# Shaping a minibinder for DNA primase

The binder covers a largely hydrophobic surface of DNA primase from Saccharicrinis fermentans, made of an exposed strand edge with neighbouring strands, loops and a helix. The binder has 79 residues, and its first strand pairs with that edge while its helices rest alongside.

Target sequence: MCEVEFVAKSGKLISALGFKNDKGGYEMRNKFTKLSISPKTISTIPGESDSLNVFEGFMDYLSALTYYKVKQLDGTTIILNGVGQKKQLIEAVPNYDQVILFGDNDTTGVEFAEEVNNKHSNVLNMADEVYPKFKDFNVFLCKVIKDNDLPISHASN

Starting binder: MSSASDNLLRVEIYDDPDEGLQIRIKPYPEDPQRRLNLAISFLKALIAELKKKDDDEETEKMIKAAQKALDKVEKEKNQ

Folding the sequences together gives this model.
């Protein structure tokens, strides 16, 4: 993601990447701003395992796919897209064998993780495990790529 | 639903020396009306968000480019 936006194209004025939500709207992002195309809702990507992956935004989801070198995560993935469905999600987490959180390292993200931990005994907080010193996964991935230190890529070669 | 690529959309506004302002959407919607409506929705949302930013030269330049593209797409829809 971070490297693709830098690829210069003569004559290009504005570019944006979008991610479709469950009702046919989009979350859109470029280097200047982020915006939504209505209707606003979550994005759900069904998975085969009994795990739930939770992301705040689609850029962090795409960063996770890049970091782990996969096209899809095993569990069901929910991307919240800034809508007020966190409470509904917290009440649904007991339905999953494991909950994997890819939240931001701000007060809101920490509080959400605490609420999930209060409702589930098998929670993996990737903000603590992978990027504790970074705002979010995307910032962490960009740092890893810049340092040419992508643990999964370098392990394979 | 099988992969993240099924959800991805890329929109580009491009200034062609011969053709003028163009908007490119990938994946390309098969329905021409859906294509025009998506372009209009994107451009209106972009202009609204850019107007919330500080009045600097770069932001104003992008607003003007987006407005020109919007005018072009709306004219095409009305034809």

Nothing here was made or assayed, so every structure and binding effect is a prediction. Each candidate is built from the incumbent, the best design so far, and its changes are kept only if it takes over. Residues belong to the binder unless labelled as the target's.

## N7H and L38N

Loop residue N7 hydrogen-bonds with target K20 and touches target F19, while helix residue L38 rests on target Y26. What would you expect from N7H with L38N?

Result: Expect weaker binding, likely. H7 keeps the backbone pairing, but N38 only grazes target Y26 and the binder shifts. A polar amide may suit that ring less than leucine does.

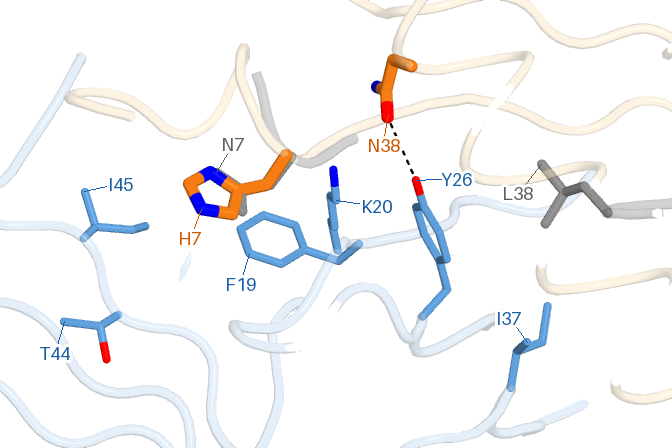
N7H and L38N near target F19, K20 and Y26, with old side chains gray, new ones orange and target residues blue. In every panel, a dashed line is a polar contact in that particular model; the text counts only contacts that most of the models share.

## Y14W and D15E

On the first strand, Y14 touches target K12 and D15 pairs backbones with target G11. Are Y14W and D15E likely to reinforce the interaction?

Result: No, it is likely left as is. W14 still meets target K12, while E15 loses the pairing at little apparent cost.

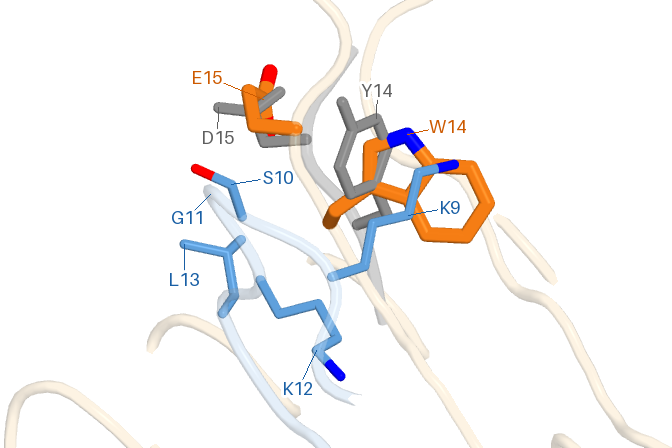
Y14W and D15E beside target G11, K12 and L13.

## N7D, V11E and L46I

N7 bonds with target K20, strand residue V11 touches target M28, and helix residue L46 meets target I14 and L35. How do N7D, V11E and L46I change binding?

Result: They are predicted to erode it severely. No reliable pose emerges. Burying a charge against target M28 is one plausible cause.

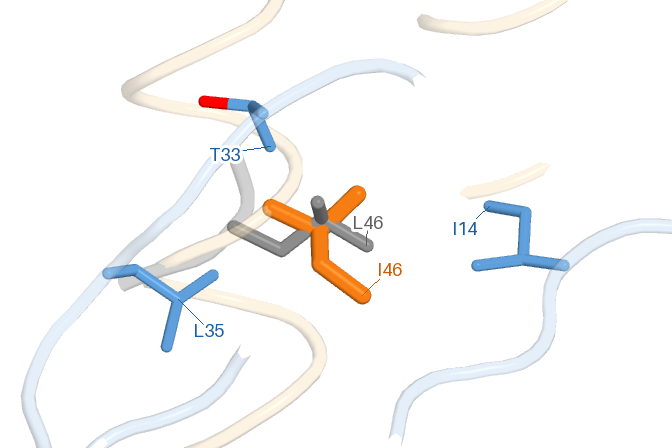
L46I near target I14 and L35, laid onto the incumbent's pose.

## S2A, L46I and M62K

S2 brushes target Q72, L46 meets target I14 and L35, and M62, in the second helix, touches target I14 and F32. What would you expect from S2A, L46I and M62K?

Result: Expect weaker binding. A2 and I46 keep their predecessors' contacts, but K62 leaves target F32. Lysine may fit this greasy patch poorly.

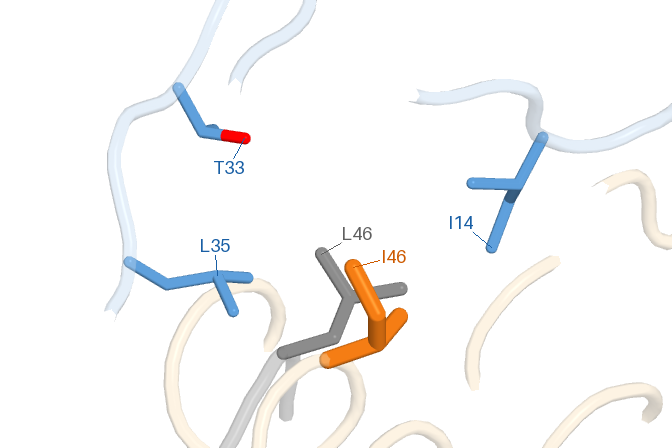
L46I beside target I14 and L35.

## L9F and K53N

Strand residue L9 lies against target G18, Y26 and M28, and loop residue K53 bonds to the backbone of target F32. Are L9F and K53N likely to strengthen the interaction?

Result: No, it is likely undermined. F9 adds target F19, while N53 loses steady contact. The larger ring may fit awkwardly despite touching more.

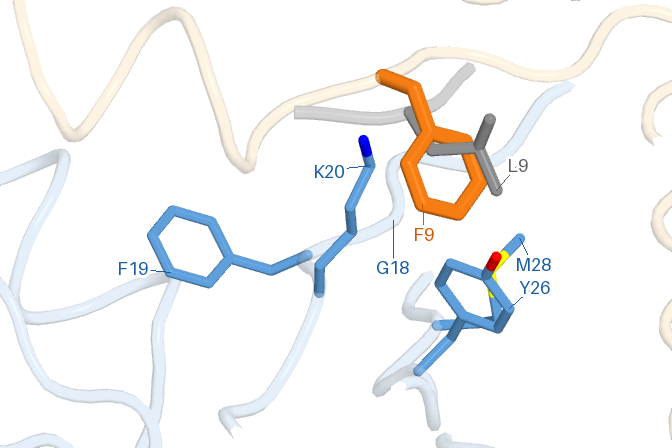
L9F among target G18, F19, Y26 and M28.

## L9I and Y14F

L9 touches target G18, Y26 and M28, and Y14 touches target K12. How do L9I and Y14F affect binding?

Result: They leave predicted binding about as is. I9 gives up target M28 and F14 stays on target K12. Preserving size and hydrophobic character probably helps.

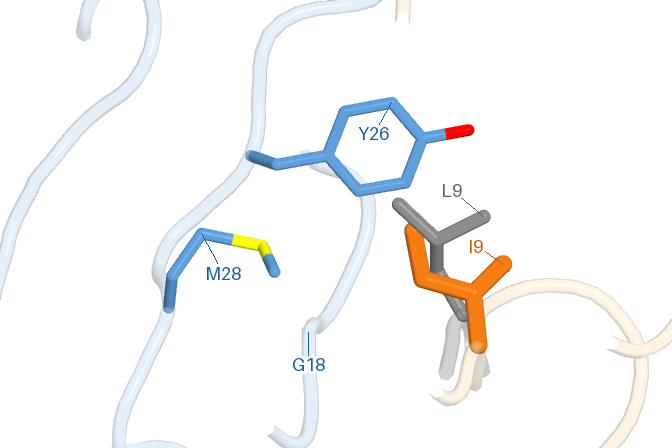
L9I near target G18, Y26 and M28.

## S3T and N7Y

In the opening loop, S3 skims target K71 and Q72, and N7 contacts target F19 and K20. What would you expect from S3T with N7Y?

Result: Expect stronger binding, probably, and this candidate becomes the incumbent. T3 remains peripheral. Y7 keeps the backbone pairing, lies against target F19, K20, T44 and I45, and hydrogen-bonds to the backbone of target T44. A ring tipped with a hydroxyl seems well matched to this mixed site.

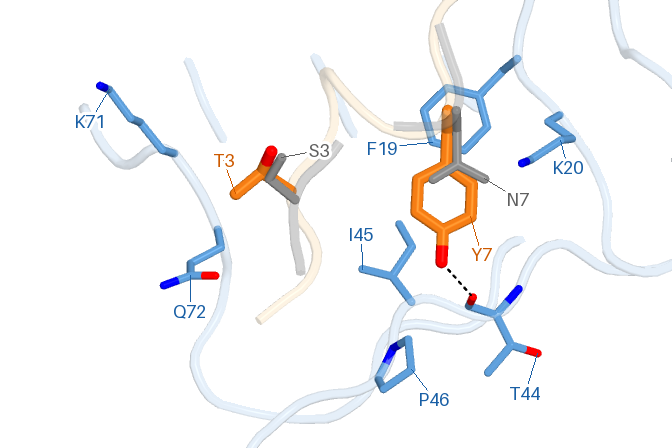
N7Y and S3T near target F19, K20, T44, I45 and Q72.

## S2P and L21M

S2 lies loosely by target I45, P46 and Q72, and L21, on the second strand, grazes target L13. Are S2P and L21M likely to reinforce the interaction?

Result: Yes, it is likely reinforced, and both changes join the incumbent. P2 settles on target P46 and M21 on target L13. Either new nonpolar contact could be responsible, and proline may also stiffen the loop.

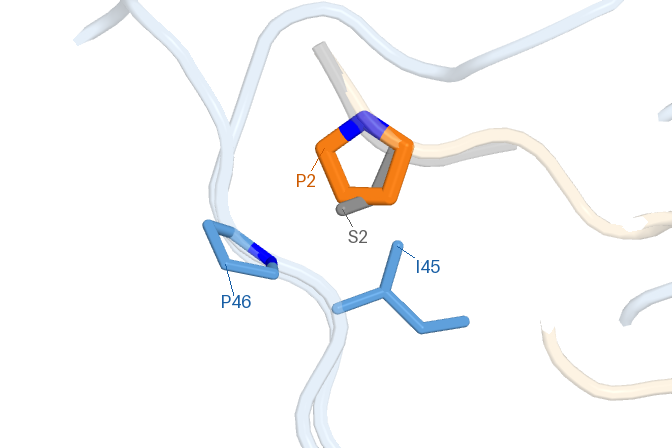
S2P beside target I45 and P46.

## Y14F and E49D

Y14 now only brushes target G11, K12 and L13, as helix residue E49 does target T33, K34 and L35. How do Y14F and E49D change binding?

Result: They erode it in the prediction. F14 stays as loose as before and D49 gains a hydrogen bond to target T33, so these contacts do not explain the decline.

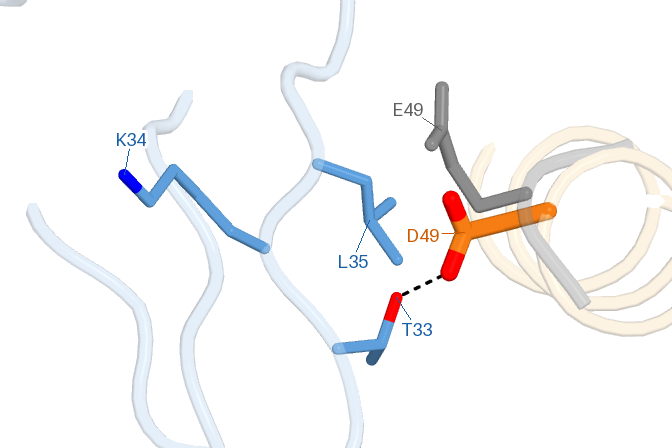
E49D near target T33, K34 and L35.

## Y14L and R34F

Y14 sits loosely near target L13, and helix residue R34 skims target G24 and Y26. What would you expect from Y14L with R34F?

Result: Expect much weaker binding. L14 meets target L13, but F34 finds no steady partner. The binder shifts and E12 loses its salt bridge to target K12, suggesting a disturbance beyond the changed sites.

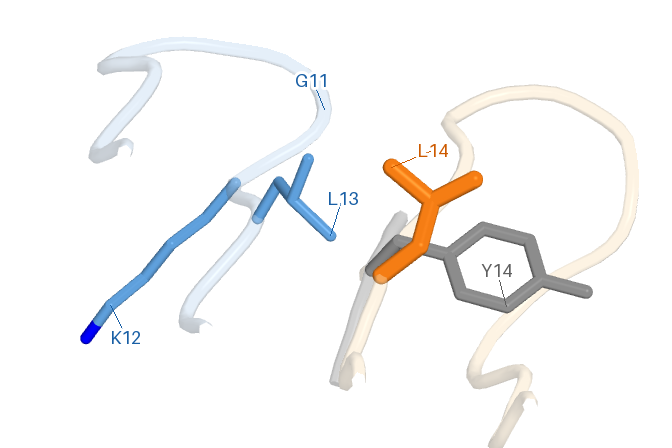
Y14L beside target G11, K12 and L13.

## P2D and Y14R

P2 rests on target P46, and Y14 hovers near target G11 and K12. Are P2D and Y14R likely to strengthen the interaction?

Result: No, it is likely undermined. D2 barely reaches target P46, while R14 presses against target G11 and K12. Lost proline packing or a positive charge beside lysine could be the cost.

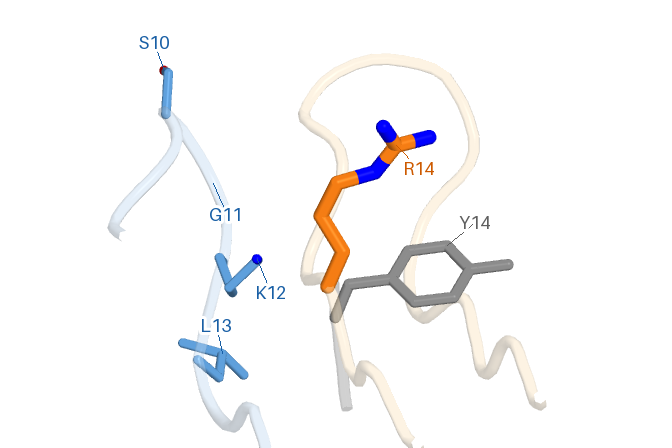
Y14R near target G11 and K12.

## E49Y and E58I

E49 grazes target T33, K34 and L35, and E58, in the second helix, touches target F32. How do E49Y and E58I affect binding?

Result: They sharply erode modelled binding. Y49 touches target T33 and bonds to the backbone of target F32, but I58 loses contact and L46 leaves target L35. The bulky tyrosine may displace nearby packing.

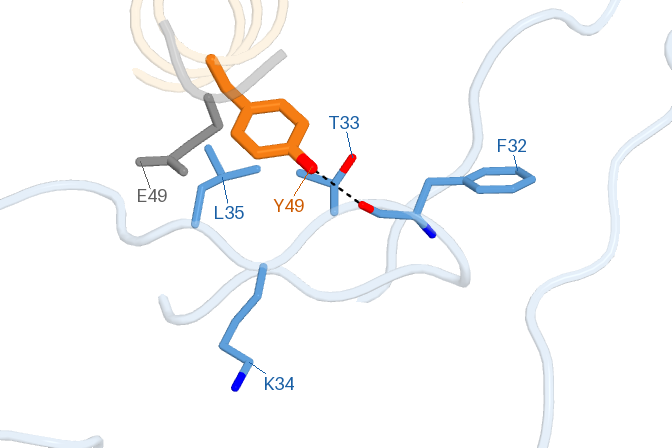
E49Y beside target F32, T33 and L35.

## L9V, E12T and E49D

L9 touches target G18 and Y26, strand residue E12 forms a salt bridge with target K12, and E49 lies near target T33. What would you expect from L9V, E12T and E49D?

Result: Expect weaker binding, likely. V9 keeps the same partners and D49 bonds to target T33, but neutral T12 cannot form the salt bridge. That loss or valine's smaller size may matter.

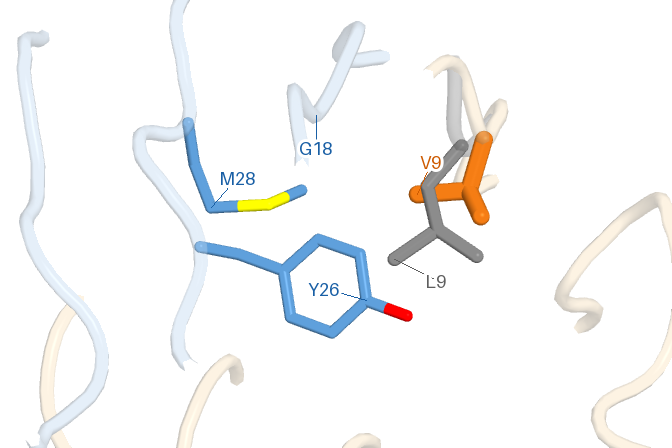
L9V near target G18 and Y26.

## M1S and V11S

Terminal M1 touches target G47, E48 and Q72, and V11 covers target M28. Are M1S and V11S likely to reinforce the interaction?

Result: No, it is likely weakened. S1 hydrogen-bonds to target E48 but sheds methionine's packing. S11 keeps its backbone pairing with target A16 yet leaves target M28, which probably prefers a nonpolar neighbour.

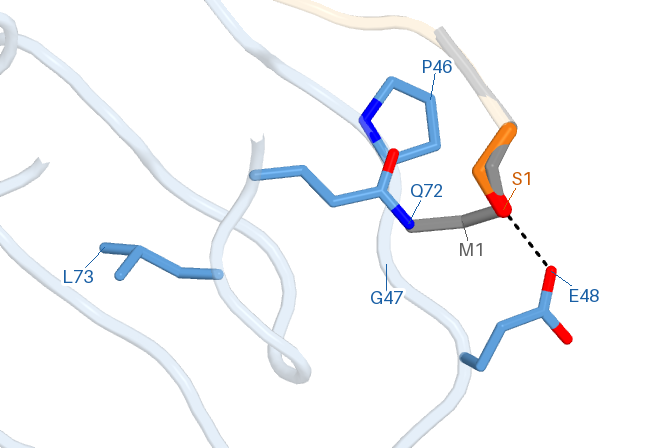
M1S near target G47, E48 and Q72.

## Y7F and V11S

Y7 bonds to the backbone of target T44, and V11 touches target M28. How do Y7F and V11S change binding?

Result: They are predicted to erode it greatly. F7 retains the ring contacts but loses that bond, and S11 again leaves target M28. The fall is steeper than with M1S and V11S, suggesting that the hydroxyl matters.

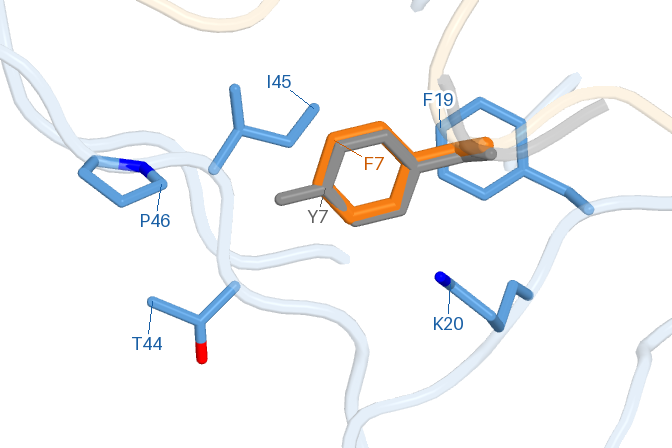
Y7F among target F19, K20, T44 and I45.

## Y7L and L9A

Y7 spans target F19, K20, T44 and I45, while L9 touches target G18 and Y26. What would you expect from Y7L with L9A?

Result: Expect far weaker binding. L7 cannot bond to target T44, and M1 loses its earlier contacts. A9 keeps its partners with much less surface, so both changes may contribute.

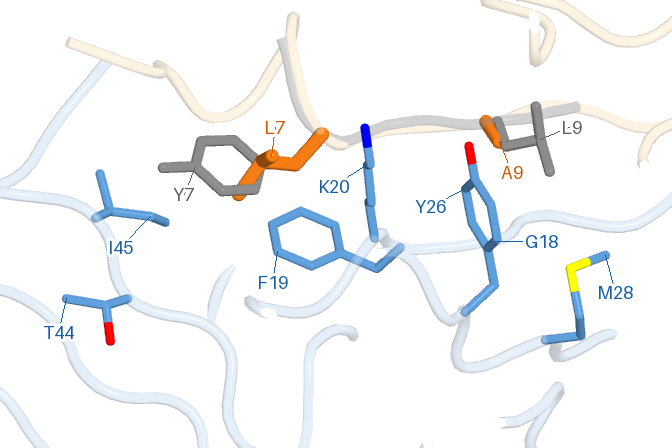
Y7L and L9A near target F19, Y26, T44 and I45.

## L9F and R10K

L9 meets target G18 and Y26, and its strand neighbour R10 rests on target L17. Are L9F and R10K likely to strengthen the interaction?

Result: No, it is likely undermined. F9 adds target F19 and M28, while K10 adds target F6 but nears the positive target K12. Charge repulsion or an oversized ring could offset the extra contact.

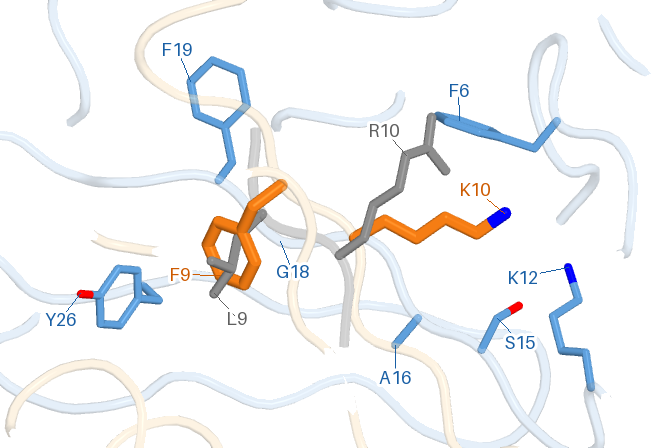
L9F and R10K near target F6, K12, F19 and Y26.

## L9V, E12T and Y14F

L9 touches target G18 and Y26, E12 pairs with target K12, and Y14 brushes that same lysine. How do L9V, E12T and Y14F affect binding?

Result: They erode predicted binding. V9 keeps its partners and F14 leans on target K12, but the salt bridge goes, as does the bond from K53 to target F32. L9V and E12T are again suspects, though still unseparated.

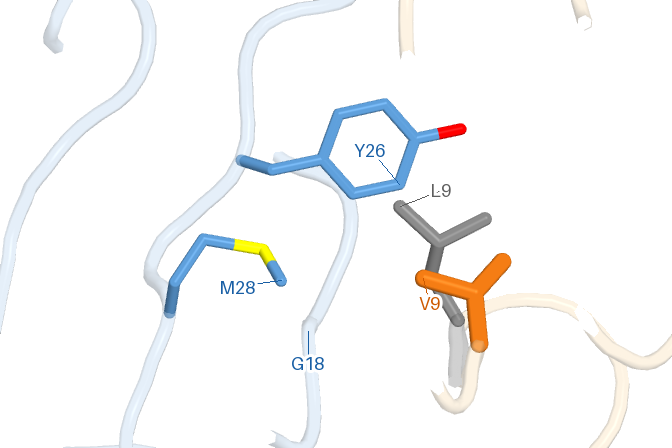
L9V beside target G18 and Y26.

## M1Q, E12T and K53Q

M1 touches target G47, E48 and Q72, E12 pairs with target K12, and K53 bonds to target F32. What would you expect from M1Q, E12T and K53Q?

Result: Expect stronger binding, probably, and the candidate takes over. Q1 both touches and hydrogen-bonds to target E48, while T12 and Q53 make little contact. The binder shifts, bringing A4 onto target Y61, L8 onto target L62 and R10 into a bond with target S15. This new seating may explain the gain. The salt bridge appears dispensable here, which casts more suspicion on L9V in the earlier candidates.

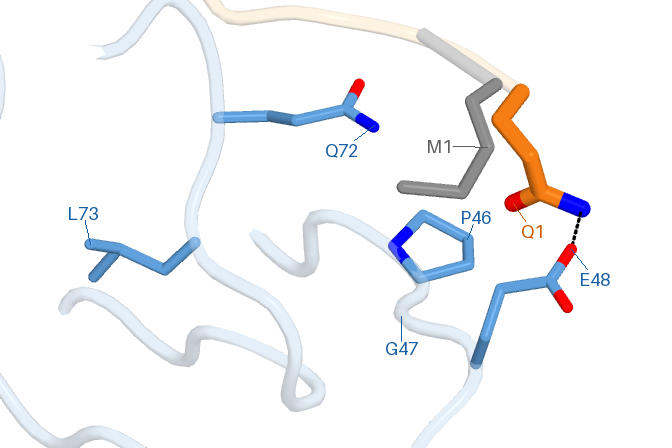
M1Q near target G47, E48 and Q72.

## What this target wants

The best design overall carries M1Q, S2P, S3T, N7Y, E12T, L21M and K53Q. It is predicted to bind far better than the start, with a confidently modelled interface.

Final binder: QPTASDYLLRVTIYDDPDEGMQIRIKPYPEDPQRRLNLAISFLKALIAELKKQDDDEETEKMIKAAQKALDKVEKEKNQ

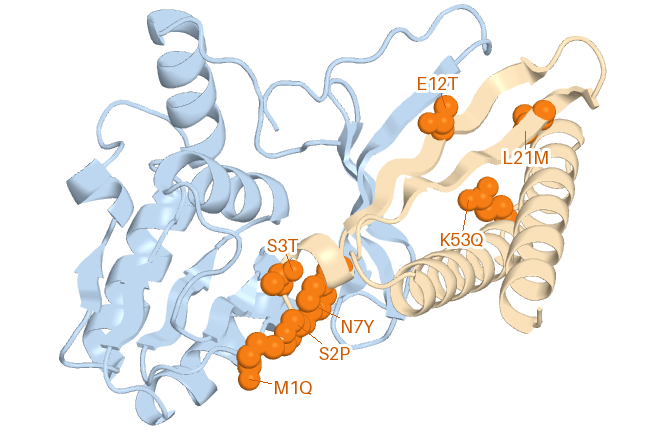
The final complex, with the target pale blue, the binder pale orange and side chains that differ from the start as orange spheres.

The predictions favor a strand that pairs with the target's edge, with binder positions 7, 9, 11 and 13 bonding to the backbones of target K20, G18, A16 and I14. Position 7 does best with tyrosine, whose ring covers target F19 and I45 while its hydroxyl reaches target T44. Along the strand, they favor leucine at 8, leucine or isoleucine at 9, and valine at 11 against target M28.

In the opening loop, the favored design places glutamine at 1 by target E48 and proline at 2 on target P46. Its first helix sets hydrophobic L38, F42 and L46 over the patch formed by target Y26, M28 and I37.

The predictions argue against polar residues at 11 or 38, removing the hydroxyl at 7, and enlarging or shrinking position 9. Because changes came in groups, each of these warnings is an inference, and extra contact alone is no guarantee of a better design.